# Nanobody variants against archaeal ribonuclease P protein component 4

A proline juts from a loop on ribonuclease P protein component 4, the archaeal target here, amid helical arginines and hydrophobic strand residues. All structures and binding outcomes below are computed estimates, and none has been measured.

Target sequence: MPNYKKIAKRIAKSRIHYLFERATKTFPENRELANKYVDLARLYAQRVRIKIPKEWKRRICHKCKKFLYPSVNCRIRMQSRKGKGSHVSITCLDCGNVNRYYIKI

Starting nanobody: DVQLVESGGGLVQPGGSLRLSCAASGRTSSTYAMGWFRQAPGKEREFIGAIGLILNWTYYAVSEKGRFTISRDNSKNTLYLQMNSLRPEDTAVYYCAASRNFEGLERGSPYLYWGQGTLVTVSS

This is the structural model for those sequences.
């Protein structure tokens, strides 16, 4: 018999991607609804004890948990070197938190 | 030193779909973002949406209303614009552009490199 926990994690992972894609399309017209989609994605991840993929996790402010949308509620600063990774700082304009990452190319 | 070439434009009926491609070549390693713009006759250039290449983030103009999807091939220097539910007011020359900047991407000024454009005509 298939492992129901493995199946549940796969379903939740697919749902998480869907919710973040919905948030991305929704944010320009309805920021509040977009953030509800992000909150729901975080809830699903907690319920099945999986991590949100790094690409999406970086789009959530670490402090206020709001969805970060370029040119609207965050400012992005990068230092990149040819053939090397990037040091990324994302300032959330809603709460002022600076979210920092190193992204290897 | 980055070259951008759009393709996939043409004549399409209202309600139809079209997928535009933008092939990037040259020194693309210092490019941080790519965007899609359009310009209808007698109108100002309009921002459609953009993708940040380091973080792989997509985002869209307020007026886009979910009909368009930006994507790219992670292993290739090709950007796509999938356009659905096309209307006559979507008739325009569509431009791909590249930027070394992450702010102000809804404006044209941060973009250093532009393609020559591809014409999309939505008409019966």
């Amino acid at each position: 018999m298939p492992n129901y926990k493995k199946i549940a994690k796969r379903i939740a992972k697919s749902r998480i991607h869907y919710l973040f894609e919905r948030a991305t399309k929704t944010f320009p017209e309805n920021r509040e609804l977009a953030n509800k989609y992000v909150d729901l994605a975080r809830l699903y991840a907690q319920r099945v004890r999986i991590k949100i993929p790094k690409e999406w996790k970086r789009r959530i402010c670490h402090k206020c948990k709001k969805f970060l949308y370029p040119s609207v509620n965050c400012r992005i600063r990068m230092q990149s070197r040819k053939g090397k990774g990037s040091h990324v700082s994302i300032t959330c304009l809603d709460c002022g938190n600076v979210n920092r990452y190193y992204i290897k190319i | 030193d980055v070259q951008l070439v759009e393709s996939g434009g043409g004549l399409v009926q209202p309600g139809g779909s079209l997928r535009l491609s933008c092939a990037a070549s040259g020194r693309t390693s210092s490019t941080y973002a790519m965007g899609w713009f359009r310009q209808a006759p007698g109108k100002e250039r309009e921002f459609i949406g953009a993708i940040g290449l380091i973080l792989n983030w997509t985002y869209y103009a307020v007026s886009e209303k979910g009909r368009f999807t930006i994507s790219r091939d992670n292993s290739k220097n090709t950007l796509y614009l999938q356009m659905n539910s096309l209307r006559p007011e979507d008739t325009a020359v569509y431009y791909c552009a590249a930027s070394r900047n992450f702010e102000g991407l809804e404006r044209g000024s941060p973009y250093l490199y532009w393609g020559q454009g591809t014409l999309v005509t939505v008409s019966s």

Numbering runs sequentially along each chain, not by an antibody scheme. Each variant is compared with its parent, the best design so far.

## Phenylalanine 102 to leucine

What does an aliphatic side chain do at this CDR3 position?

Result: Computed binding goes up, and the variant becomes the parent. Leu102 keeps the ring's contacts with target Ile76 and Met78, while binder Glu103 gains a salt bridge to target Arg77. The smaller hydrophobe may let the loop settle against the strand.

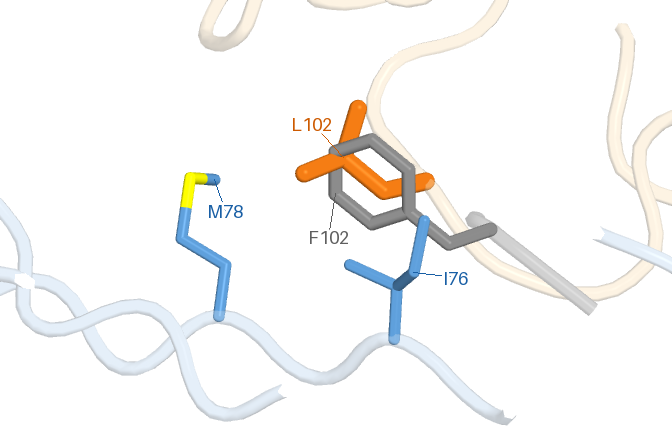
Phenylalanine 102 (gray) to leucine (orange), with target Ile76 and Met78 (blue). Throughout, dashed lines are the polar contacts of just the one model drawn; a bond that most other predictions lack is treated as absent in the text.

## Glutamate 103 to aspartate, glutamate 106 to proline

How does CDR3 respond to a shorter acid and a proline?

Result: The pair is predicted to be severely damaging. In the parent, Glu103 pairs with target Arg77 and Glu106 touches target Ser71, but the variant cannot be placed reliably. Proline may distort the loop, though neither mutation is isolated.

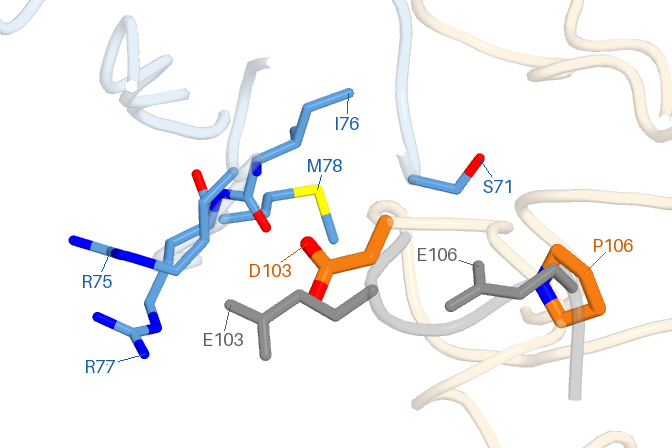
Glutamates 103 and 106 to aspartate and proline, overlaid on the parent's pose, with target Ser71 and Arg77.

## Glutamate 103 to leucine

What if this CDR3 acid turns hydrophobic?

Result: Computed binding falls sharply. Leu103 only grazes target Ile76, losing the packing and salt bridge with target Arg77. An acid probably suits this arginine-bearing strand better.

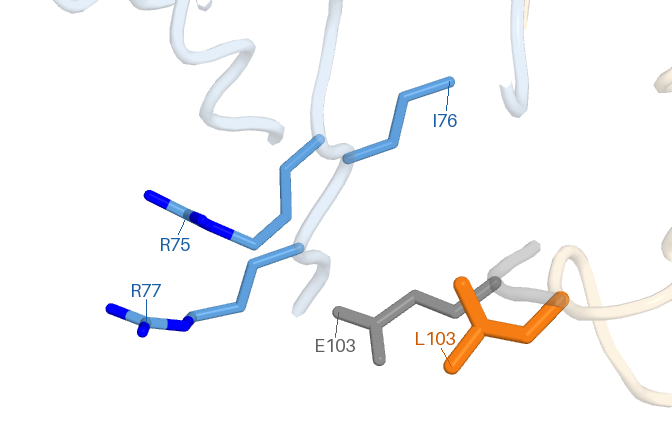
Glutamate 103 to leucine, beside target Arg75, Ile76 and Arg77.

## Threonine 58 to valine, tyrosine 59 to proline

What follows from two nonpolar replacements in CDR2?

Result: They are predicted to weaken binding greatly, and no dependable pose emerges. The parent's Thr58 backbone hydrogen-bonds to target Arg59, and its Tyr59 lies against target Tyr69 and Pro70. Proline removes the aromatic ring and may bend that backbone, although valine could contribute.

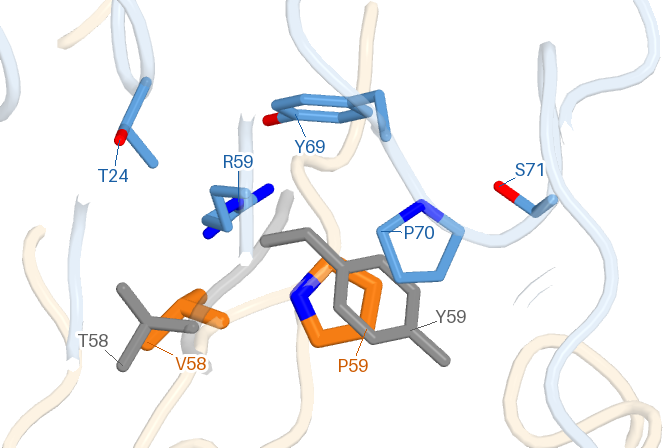
Threonine 58 to valine and tyrosine 59 to proline, overlaid on the parent's pose, with target Arg59, Tyr69 and Pro70.

## Isoleucine 54 to phenylalanine, tryptophan 57 to tyrosine

What happens when one CDR2 side chain grows and another shrinks?

Result: Computed binding drops steeply, and the nanobody shifts. Trp57 fits among target Arg58, Arg59, Leu68, Pro70, Ile76 and Ile90, whereas Tyr57 retains only Pro70. Binder Phe54 trades target Met78 for Arg58, Val88 and Tyr101, but the new contacts apparently fail to compensate.

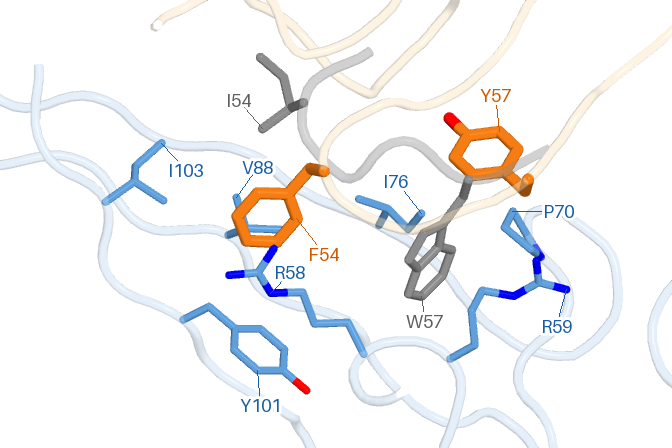
Isoleucine 54 to phenylalanine and tryptophan 57 to tyrosine, with target Arg58, Pro70 and Tyr101.

## Tryptophan 57 to glutamine

How does a polar amide fare in this CDR2 position?

Result: It is predicted to be highly damaging, leaving no credible placement. Glutamine probably lacks the broad surface with which tryptophan spans target Leu68, Pro70, Ile76 and Ile90.

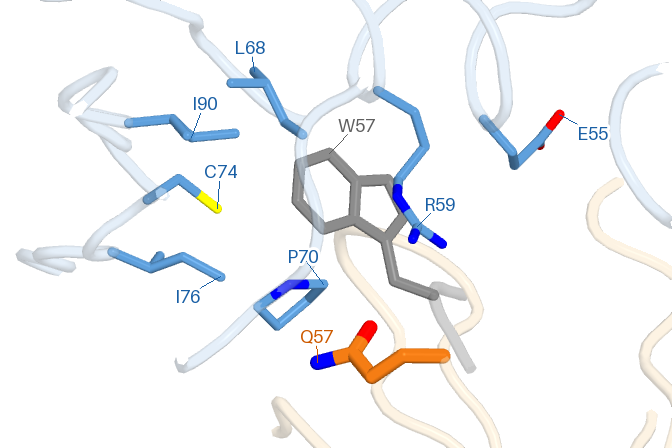
Tryptophan 57 to glutamine, among target Leu68, Pro70, Ile76 and Ile90.

## Tryptophan 57 to leucine

What about a compact hydrophobe there?

Result: Computed binding goes down. Of tryptophan's partners, Leu57 keeps only target Arg59. The loss is milder than with glutamine, suggesting that hydrophobicity helps but filling the pocket takes a larger side chain.

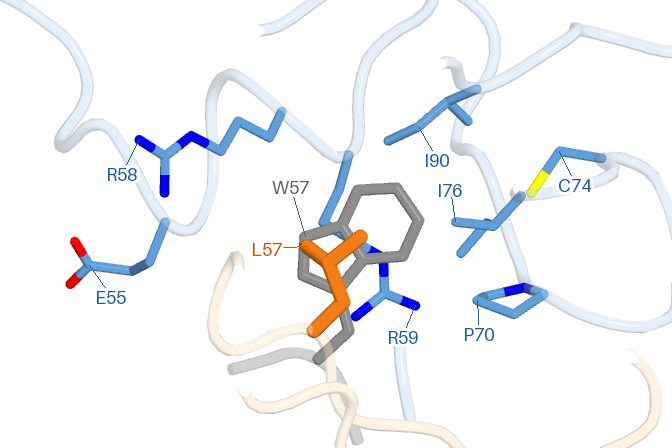
Tryptophan 57 to leucine, with target Arg59, Pro70 and Ile76.

## Tyrosine 59 to phenylalanine, glutamate 106 to aspartate

What comes of removing a CDR2 hydroxyl and shortening a CDR3 acid?

Result: The pair is predicted to be advantageous, and both mutations enter the parent. Phe59 still rests on target Tyr69 and Pro70, so the hydroxyl seems dispensable. Asp106 adds a hydrogen bond to target Ser71, while binder Glu103 exchanges its salt bridge for a hydrogen bond to the target Ile76 backbone. Neither mutation can claim the gain alone.

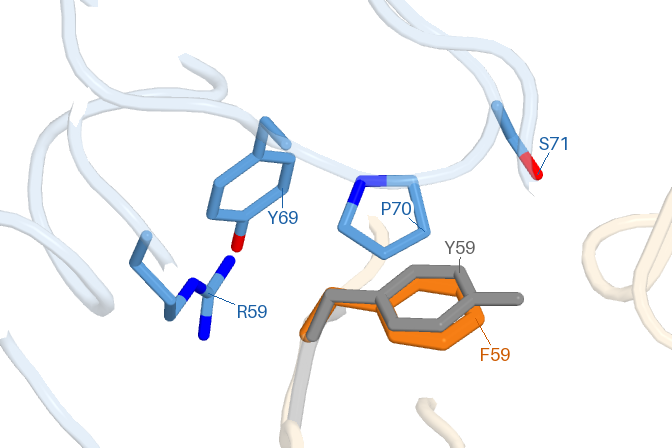
Tyrosine 59 to phenylalanine, beside target Tyr69 and Pro70.

## Glutamate 103 to aspartate, aspartate 106 to glutamate

What if these CDR3 acids swap places?

Result: The swap is predicted to be tolerated, with binding about level, and the parent stays. Asp103 preserves glutamate's contacts with target Arg75 and Ile76. Glu106 touches target Ser71 without the hydrogen bond. Acid length appears to matter little here.

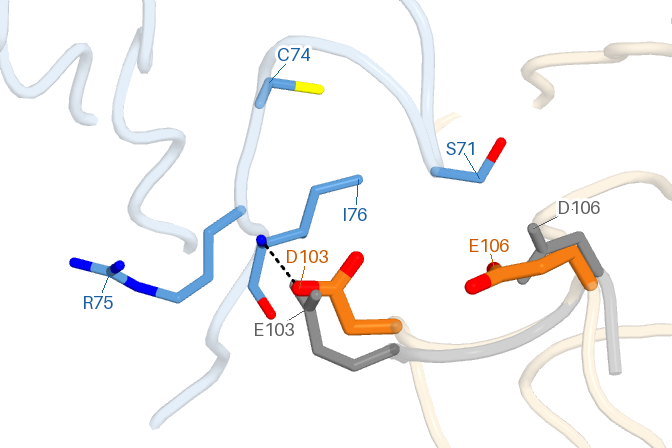
Glutamate 103 to aspartate and aspartate 106 to glutamate, with target Ser71, Arg75 and Ile76.

## Leucine 55 to threonine, leucine 105 to asparagine

How do polar replacements for leucines in CDR2 and CDR3 behave?

Result: Computed binding falls a long way, and the pose moves. Binder Leu55 covers target Ile76, Val88, Ile90 and Ile103, whereas Thr55 merely brushes Ile76. Asn105 makes fuller contact with target Ser71 than leucine does. Uncovering the hydrophobic patch is the likelier cause, though it is not isolated.

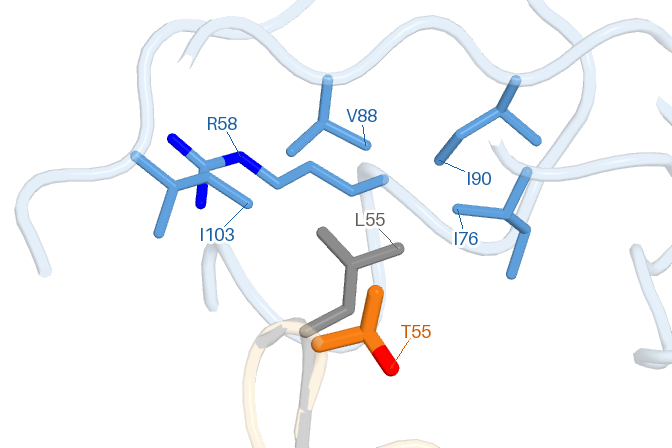
Leucine 55 to threonine, with target Ile76, Val88, Ile90 and Ile103.

## Isoleucine 54 to valine, leucine 105 to isoleucine

What do conservative hydrophobic mutations in CDR2 and CDR3 do?

Result: They are predicted to weaken binding markedly. Val54 keeps target Ile103 but trades target Ile105 for Met78. The binder's new Ile105 loses a faint contact with target Ser71, and its Glu103 turns from target Arg75 to Arg77. These modest changes do not readily explain so large a loss.

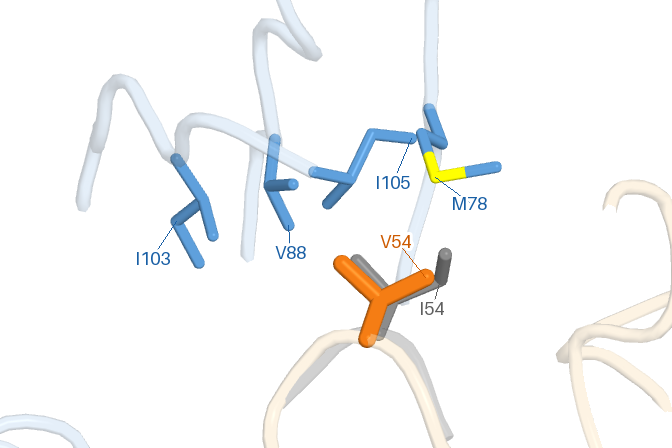
Isoleucine 54 to valine, near target Met78, Ile103 and Ile105.

## Tryptophan 57 to valine, threonine 58 to serine

What is the effect of shrinking two CDR2 neighbors?

Result: Computed binding plunges, and the variant has no trustworthy pose. Serine could in principle keep threonine's backbone bond to target Arg59, so suspicion falls on valine, probably too small for tryptophan's pocket.

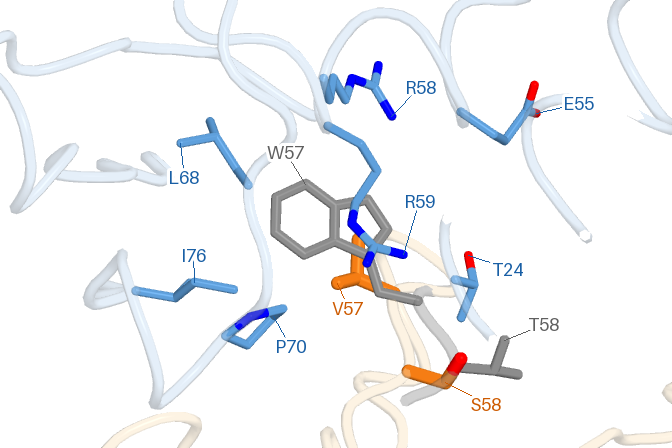
Tryptophan 57 to valine and threonine 58 to serine, with target Arg59, Pro70 and Ile76.

## Tryptophan 57 to tyrosine, glutamate 103 to aspartate

How does a smaller CDR2 aromatic combine with a shorter CDR3 acid?

Result: The combination is predicted to be very damaging, and its placement is uncertain. Asp103 holds target Arg75 and Ile76 in the earlier acid swap, which points to tyrosine failing to fill the pocket beside target Pro70.

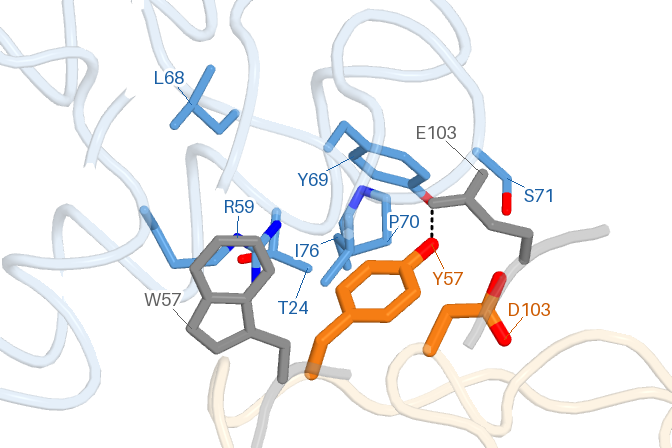
Tryptophan 57 to tyrosine and glutamate 103 to aspartate, with target Leu68, Pro70 and Ile76.

## Tryptophan 57 to glutamine, glutamate 103 to glutamine

What if both positions carry a neutral amide?

Result: Computed binding goes far down, with no reliable complex. Gln57 alone causes a large loss in an earlier parent, so this says little about removing the charge beside target Arg75.

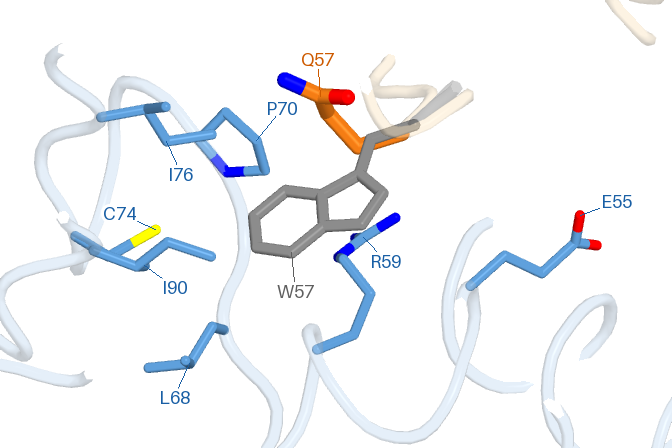
Tryptophan 57 to glutamine, near target Arg59, Pro70 and Ile90.

## Aspartate 106 to tyrosine

How does an aromatic ring compare with this CDR3 acid?

Result: It is predicted to weaken binding. Tyr106 touches target Ser71 without aspartate's hydrogen bond, and binder Leu55 loses target Ile76 and Val88. Since the acid swap tolerates losing that bond, added bulk or lost charge is the likelier reason.

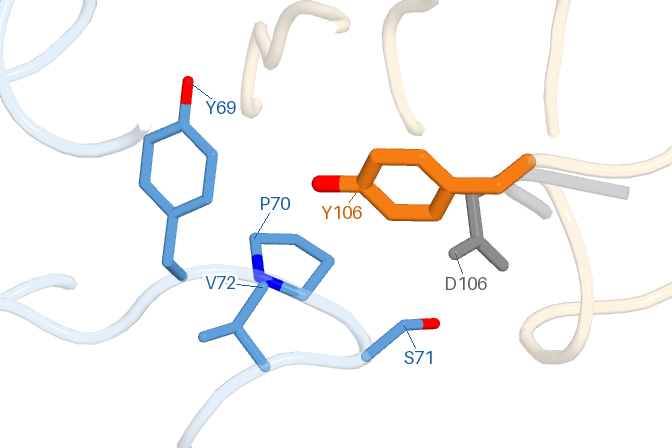
Aspartate 106 to tyrosine, beside target Pro70, Ser71 and Val72.

## Isoleucine 54 to alanine, leucine 102 to phenylalanine

What happens when CDR2 loses bulk and CDR3 regains its ring?

Result: Computed binding drops heavily. Ala54 meets target Met78 instead of target Ile103 and Ile105. Phe102 keeps target Ile76 and Met78 but loses Arg77. Both may contribute, as alanine offers little surface and leucine outperforms phenylalanine in the earlier single mutation.

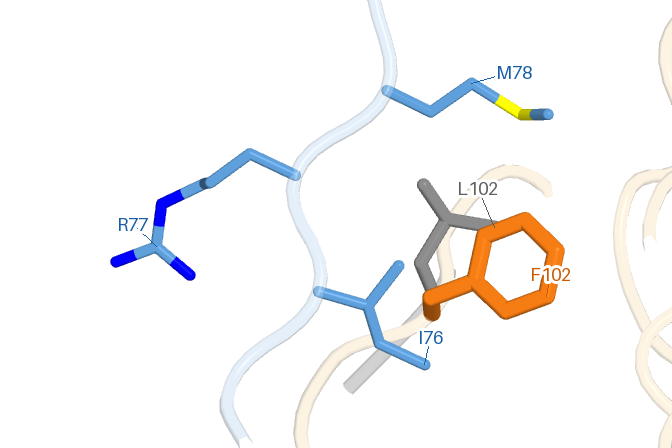
Leucine 102 to phenylalanine, with target Ile76, Arg77 and Met78.

## Aspartate 106 to glutamate

What does lengthening this CDR3 acid do by itself?

Result: Computed binding is essentially unchanged, and the parent is retained. Glu106 gives up the hydrogen bond and only skims target Ser71, suggesting that this bond contributes little.

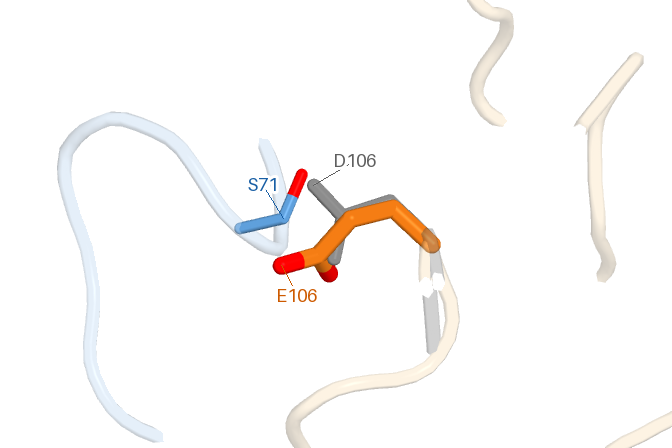
Aspartate 106 to glutamate, beside target Ser71.

## Glycine 52 to isoleucine, glutamate 103 to aspartate

What comes of adding a CDR2 side chain while shortening a CDR3 acid?

Result: The pair is predicted to strengthen binding, and both mutations are kept. Ile52 reaches target Pro70, where glycine makes no lasting contact, and binder Trp57 gains a hydrogen bond to the target Glu55 backbone. Asp103 loses glutamate's hydrogen bond and only grazes target Arg75 and Ile76. The added packing plausibly drives the gain, but Ile52 is not tested alone.

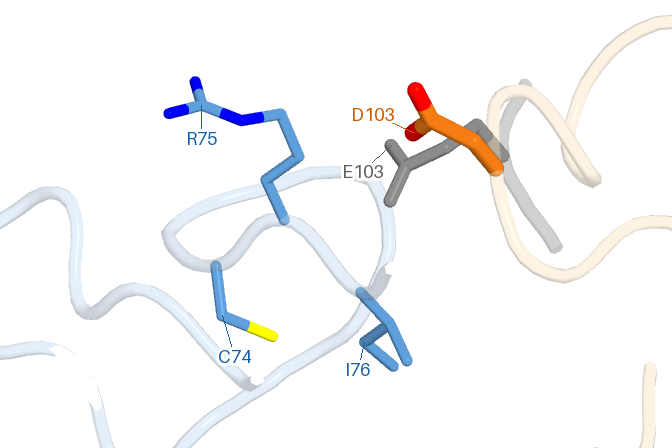
Glutamate 103 to aspartate, with target Cys74, Arg75 and Ile76.

## The design with its accumulated mutations

The best design combines glycine 52 to isoleucine, tyrosine 59 to phenylalanine, phenylalanine 102 to leucine, and glutamates 103 and 106 to aspartate. Its interface is modelled with confidence, and its predicted binding is far better than the starting nanobody's.

Its sequence: DVQLVESGGGLVQPGGSLRLSCAASGRTSSTYAMGWFRQAPGKEREFIGAIILILNWTFYAVSEKGRFTISRDNSKNTLYLQMNSLRPEDTAVYYCAASRNLDGLDRGSPYLYWGQGTLVTVSS

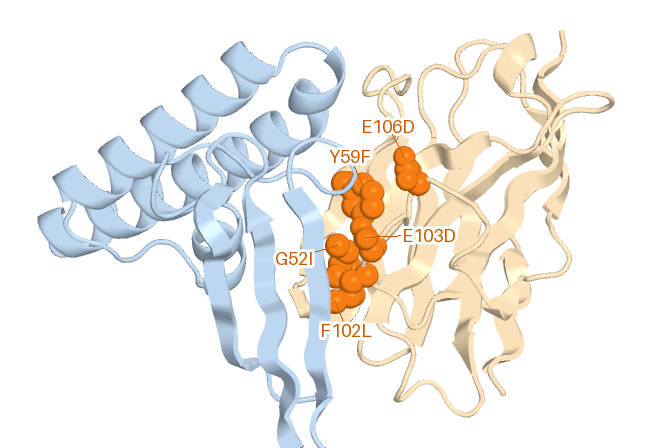
The whole complex, with the target pale blue, the binder pale orange and the mutated side chains as orange spheres.

## What does this target want from a binder?

Above all, the predictions favor binder Trp57 in the pocket lined by target Arg58, Arg59, Leu68, Pro70, Ile76 and Ile90. Around target Pro70, they favor an aromatic ring at binder position 59 and probably isoleucine at 52. Binder Leu55 and Leu102 suit the hydrophobic strands, and binder Ile54 seems worth keeping, although positions 54 and 55 change only in paired mutations.

At binder positions 103 and 106, acids of either length are accommodated. The binder's framework also contributes, with Tyr60, Gly66, Phe68 and Thr69 meeting target Lys25, though no variant probes these positions.

The predictions argue against replacing Trp57, even with tyrosine, and against leucine at binder position 103 or tyrosine at 106. More tentatively, they disfavor a small polar residue at binder position 55 and proline at 59 or 106.